Our target is S-protein homolog 21, from Arabidopsis thaliana. The site is made mostly of loops, and we approach it with an 80-residue minibinder.

Here is the target: KKSTITVKNELNPKNKNILKVHCKSKNNDIGVKYLKIGEVMSFSFKTNFWGTTEFWCNLYKGPDYKRYRGITAYQAIGLFAKDGSSYNWLARDDGIYFHKDSLPSYYKTYWL

And here is the starting design: MTEEEAKERMLRRLLRNVRLLADAFGLHNVDYDEAERRAVAKVERFVADARAAGEDVLPAMRAQPEEPDDFDPKRHRRLQ

Predicted complex (target, then binder):
């Protein structure tokens, strides 16, 4: 029914770095979350009537939060958008990984 | 405006949004005949739901934003 976006801190546990995450859409600011190693933040939504819903997230690696990455966490594709899926983002030392639902994760992009 | 005019505007906007999103994401194999069928079904379902709830259809149709609020090709380019 609703779709879900998750972000998980999978950074190297030896460093204990906090992941700072800020997700928003045009009309909905999820707020800033600070995630310890292994922690997950999540939120749910339904796509808008027009099929244009987009959530954008900025991810920052602690402790100084200078390494970062902006991602399009979700984008509806018009009339073909369906609710009811999970869009799962994994922050790792070498970049950002993604998997939909229970499908295998894969590398998406690098830290700036 | 009439209800029929409002339906036509909603249909046109829904189909325009599919085209804009397909262009922005490089989707080349979109089935626009299917998109049209889905747009019609979506508008008809919206009207049916409003009537089942005892709501005035035309004000409900006007309350939907005329512009795509969540998609901006310029914003998308900056994010990528």
């Amino acid at each position: 029914k609703k779709s879900t976006i998750t972000v998980k801190n999978e950074l190297n546990p030896k460093n204990k770095n906090i992941l700072k995450v800020h997700c928003k859409s045009k009309n909905n600011d999820i707020g800033v979350k600070y995630l310890k190693i292994g922690e997950v933040m999540s939120f749910s939504f339904k796509t808008n009537f027009w099929g244009t819903t987009e959530f954008w997230c900025n991810l920052y690696k602690g402790p100084d939060y200078k390494r970062y990455r902006g991602i399009t966490a979700y984008q509806a594709i018009g009339l073909f958008a369906k609710d009811g899926s999970s869009y799962n983002w994994l922050a790792r030392d070498d970049g950002i990984y993604f998997h939909k639902d229970s499908l295998p994760s894969y590398y998406k992009t690098y830290w700036l | 405006m009439t209800e029929e005019e409002a339906k036509e505007r909603m249909l046109r906007r829904l189909l325009r949004n599919v085209r804009l999103l397909a262009d922005a994401f490089g989707l080349h194999n979109v089935d626009y005949d299917e998109a049209e069928r889905r747009a019609v079904a979506k508008v008809e379902r919206f009207v049916a739901d409003a009537r089942a709830a005892g709501e005035d259809v035309l004000p409900a149709m006007r309350a939907q934003p005329e512009e795509p609020d969540d998609f901006d090709p310029k914003r998308h380019r900056r994010l990528q």

The target offers two hydrophobic patches, F49 with W50, and I77 with L79 and F80, which the binder's helices cover. The binder's tail runs along more polar ground, including target K26, T52 and E54. Structures and outcomes alike are computed: a prediction, not an assay, decides each verdict. We compare each variant with the baseline, the best design so far.

## Variant 1: F25Y

Here is the call for F25Y: predicted binding is up. In the binder's first helix, phenylalanine rests against target Q75 and I77. Tyrosine gives up I77 but adds a hydrogen bond to Q75, which may be what helps in this setting. This becomes the baseline.

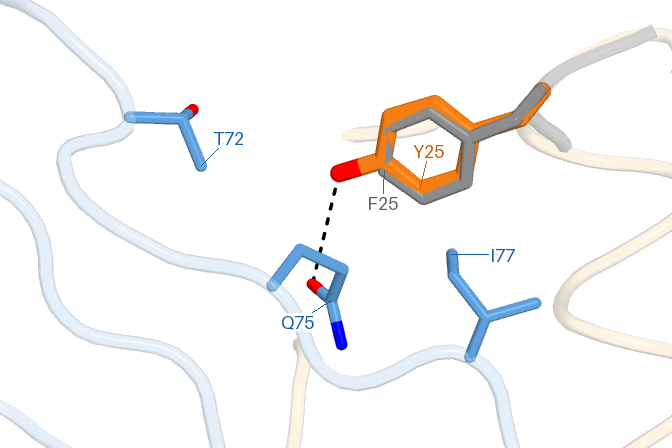
F25Y beside target T72, Q75 and I77, with the old side chain gray, the new one orange and target residues blue. Each close-up shows one of several predicted models, with close polar atoms joined by dashes; the text goes by what most predictions agree on, which may be fewer bonds.

## Variant 2: L15M, L27I, P65M

What is modeled here is L15M with L27I and P65M, and the set appears to enhance binding. Position 15, in the first helix, only grazes target L79 either way. In the following loop, isoleucine settles against target I77, which leucine hardly reached. In the third helix, methionine meets target W50, where proline had no lasting contact. Fuller coverage of both hydrophobic patches is a plausible reason, though we cannot credit any one mutation. All three carry forward.

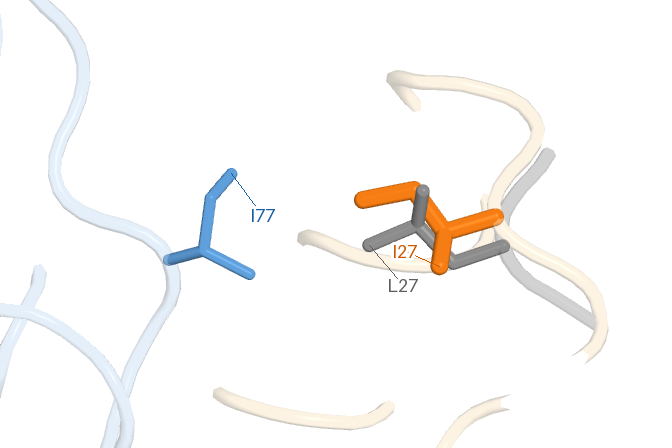
L27I beside target I77.

## Variant 3: M65L

In our computational screen, M65L is predicted to leave binding about unchanged. Leucine lies against target W50 as methionine does, suggesting that either nonpolar side chain suits the indole ring. The baseline keeps methionine.

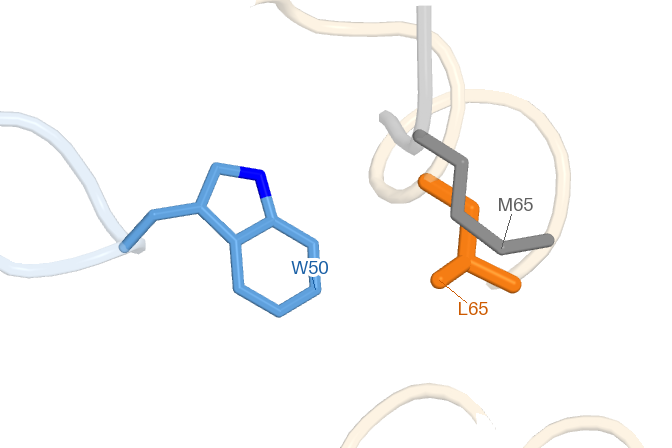
M65L beside target W50.

## Variant 4: Y25Q, A39Y, R75F

Taken together, Y25Q, A39Y and R75F are predicted to strongly disfavor binding. Glutamine stays against target Q75 but loses the hydrogen bond. In the second helix, a bulky tyrosine replaces alanine against target L79. In the tail, phenylalanine keeps touching target W56 but forfeits arginine's salt bridge to E54 and hydrogen bond to T72.

Some new contacts form, but binder L21 and I27 both leave target I77. Lost polar bonds and disturbed packing could each contribute, and we keep none of these mutations.

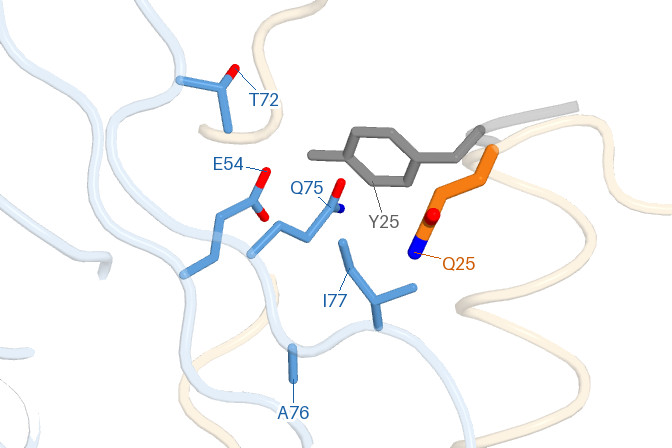
Y25Q among target E54, T72, Q75, A76 and I77.

## Variant 5: A24R

The call for A24R is that predicted binding is flat. This first-helix alanine has no stable partner, while arginine forms a salt bridge with target E54. Meanwhile binder H76 loses its hydrogen bond to the same glutamate, so we may simply be trading one partner for another. The baseline stands.

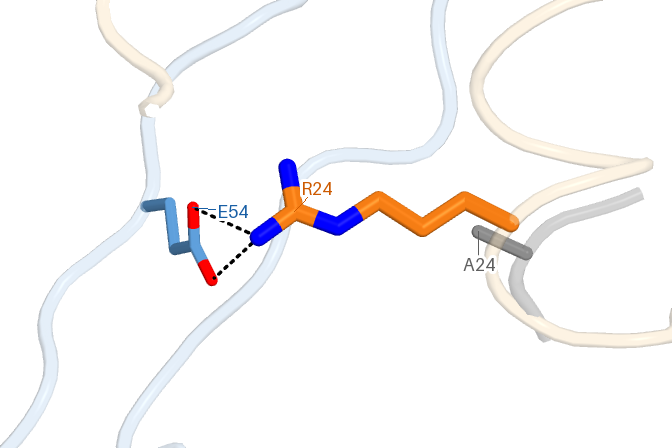
A24R beside target E54.

## Variant 6: L21R, D70Q, D72A

Now we model L21R, D70Q and D72A, and they appear to impair binding. In the first helix, leucine's packing against target Q75 and I77 gives way to arginine's salt bridge with E54 and hydrogen bond to the A76 backbone. In the tail, glutamine loses aspartate's hydrogen bond to target N27, while alanine bonds through its backbone to target E54.

Other binder residues lose contact with target I77, L79 and F80. Perhaps the new polar bonds cannot repay that loss, but the three effects are inseparable here. We set this variant aside.

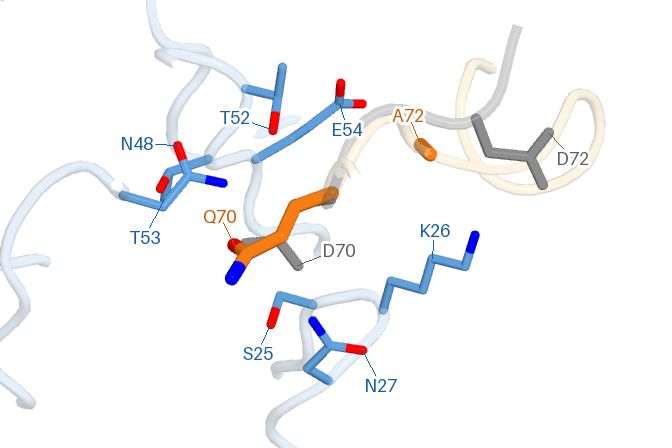
D70Q and D72A near target residues including K26, N27, T52 and E54.

## Variant 7: L21K

Taken on its own, L21K is predicted to strongly favor binding. Leucine offered only packing, against target Q75 and I77. Lysine keeps I77, adds T52, and hydrogen-bonds to the target backbone at G51, T53 and A76.

The likely explanation uses both parts of lysine: its slender carbon chain packs, while its charged tip donates hydrogen bonds to carbonyls on two separate loops. Arginine, in the previous combination, bonded to the backbone of only one. L21K joins the baseline.

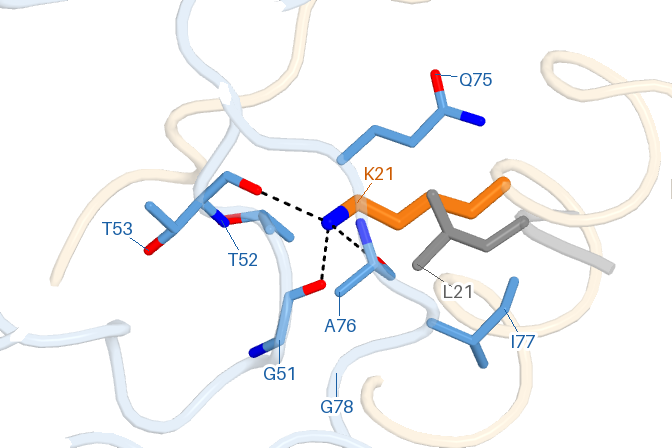
L21K among target residues including G51, T52, T53, A76 and I77.

## Variant 8: Y25F

In our screen, the reversal Y25F is predicted to weaken binding sharply. In the current baseline, tyrosine hydrogen-bonds to target E54 and lies against E54, Q75 and A76. Phenylalanine retains only Q75, and binder D70 also loosens from target K26 and N27. It is tempting to blame the missing hydrogen bond, but this comparison cannot separate that bond from how the ring sits. Tyrosine stays.

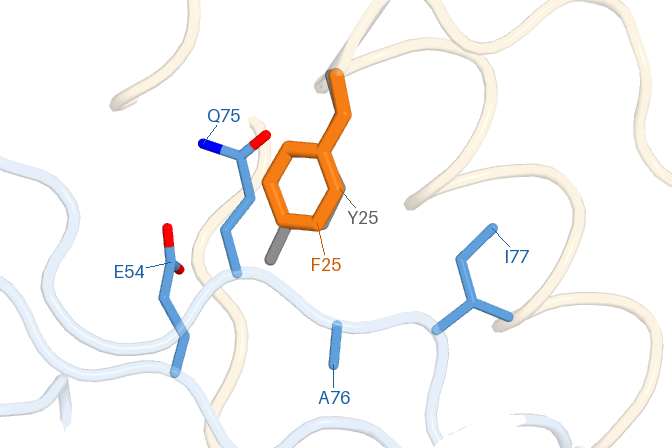
Y25F beside target E54, Q75, A76 and I77.

## Variant 9: V18I, P68Y, F71L

Here is the call for V18I, P68Y and F71L: predicted binding is far down. Position 18, in the first helix, shifts from target I77 and L79 to F80. In the tail, tyrosine leans on target K26 and N27, where proline only brushed N27. Leucine at 71 loses phenylalanine's contact with target E54 and its backbone-to-backbone hydrogen bond with T52.

Binder N17 and K21 also lose bonds to the target backbone. Together, the mutations may unseat the binder from the loop around target T52. None is kept.

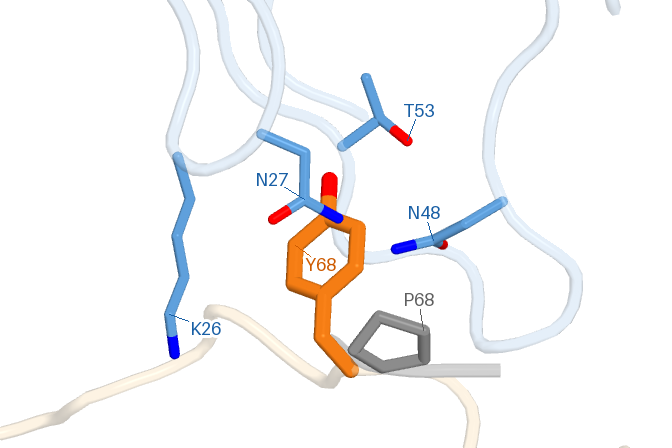
P68Y near target K26, N27, N48 and T53.

## Variant 10: P68D

What is modeled in this case is P68D, and it appears to leave binding essentially unaffected. Unlike proline, aspartate makes a salt bridge and a backbone hydrogen bond to target K26. Its neighbor, binder D69, exchanges target N27 and T52 for N48. That reshuffling, or competition from water, may cancel the gain. We retain proline.

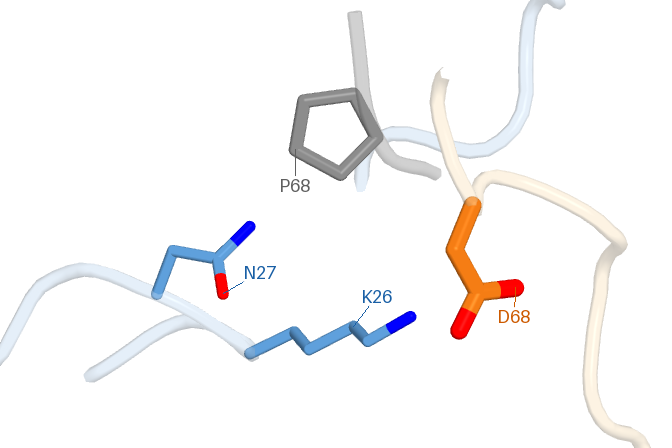
P68D beside target K26 and N27.

## Variant 11: Y25L

Our screen predicts that Y25L leaves binding about unchanged. Leucine touches only target Q75, giving up A76 and the hydrogen bond to E54. Notice that phenylalanine lost the same contacts and fared far worse, so that bond cannot be indispensable. Binder K21 gains a hydrogen bond to target Q75 here, which might compensate, but the contacts do not settle the difference. The baseline keeps tyrosine.

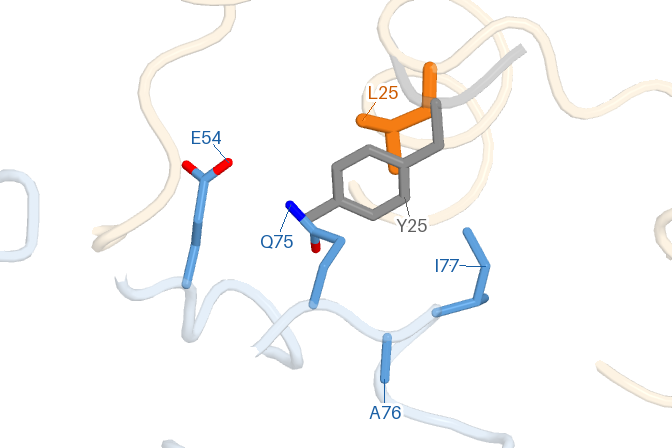
Y25L beside target E54, Q75, A76 and I77.

## Variant 12: Q64M

Taken on its own, Q64M appears binding-neutral in the prediction. At this third-helix position, both residues rest on target F49 and W50 and bond to W50 through their backbone. Glutamine's amide therefore seems dispensable, but the mutation is not adopted.

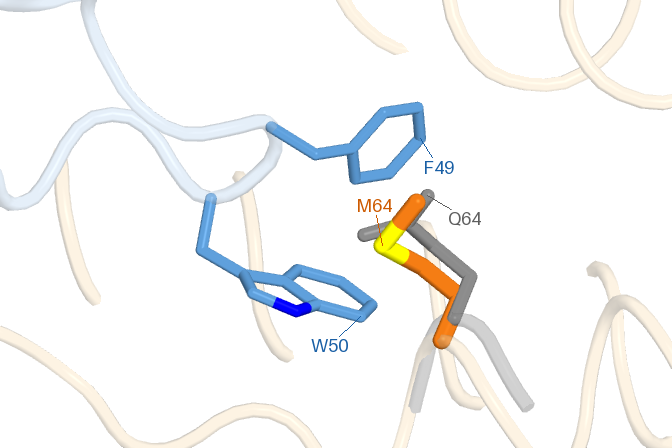
Q64M beside target F49 and W50.

## Variant 13: Q64V

For Q64V, the call is that predicted binding is flat. The shorter valine stops packing against target W50, yet keeps F49 and the backbone hydrogen bond. Other binder residues may already cover W50 well enough. Glutamine remains.

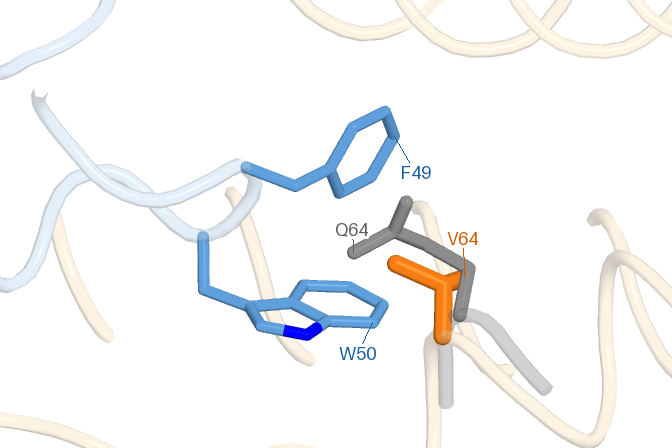
Q64V beside target F49 and W50.

## Variant 14: M65L

We model M65L again, now with binder K21 in place, and it appears to leave binding unaffected. Leucine again takes over methionine's contact with target W50, consistent with either serving as a nonpolar cover. The baseline is unchanged.

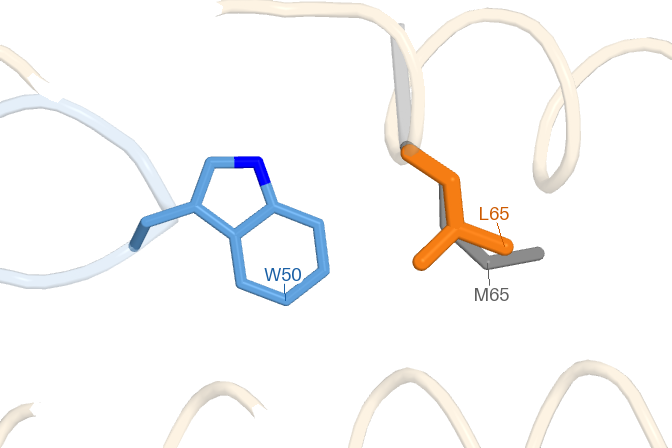
M65L beside target W50.

## What this target wants

The best design overall carries L15M, L21K, F25Y, L27I and P65M. It is predicted to bind far better than the start, and its interface is modeled with confidence.

Here is its sequence: MTEEEAKERMLRRLMRNVRLKADAYGIHNVDYDEAERRAVAKVERFVADARAAGEDVLPAMRAQMEEPDDFDPKRHRRLQ

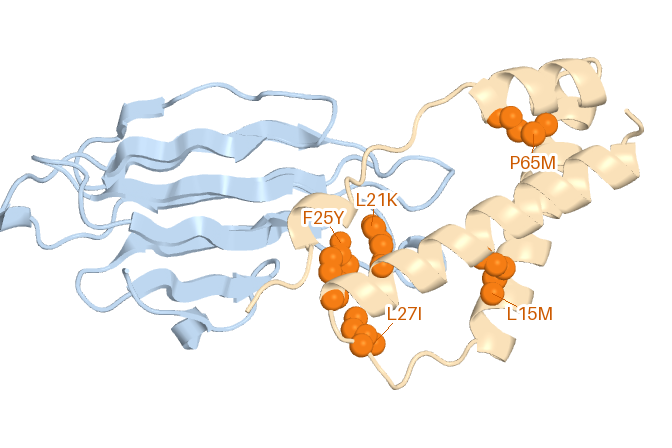
The final complex, with the target pale blue, the binder pale orange and the mutated side chains as orange spheres.

The predictions favor a binder that covers both hydrophobic patches. Binder M10, L14, F46 and M65 supply nonpolar surface for the target's F49 and W50 patch, while binder V18, I27, A35 and A39 meet the patch at I77, L79 and F80. Binder position 65 accepts methionine or leucine, and 64 accepts glutamine, methionine or valine.

The clearest single gain is lysine at binder position 21, reaching the target backbone at G51, T53 and A76. Alongside it, position 25 does well with tyrosine or leucine, and poorly with phenylalanine. In the tail, binder D70 and F71 hold the target loops around N27 and T52.

Finally, the predictions discourage combinations that loosen packing around target I77 and L79, and they show no clear reward for simply adding a salt bridge to target E54 or K26. They favor preserving the hydrophobic cover while giving the target's loop backbone well-placed hydrogen-bond donors.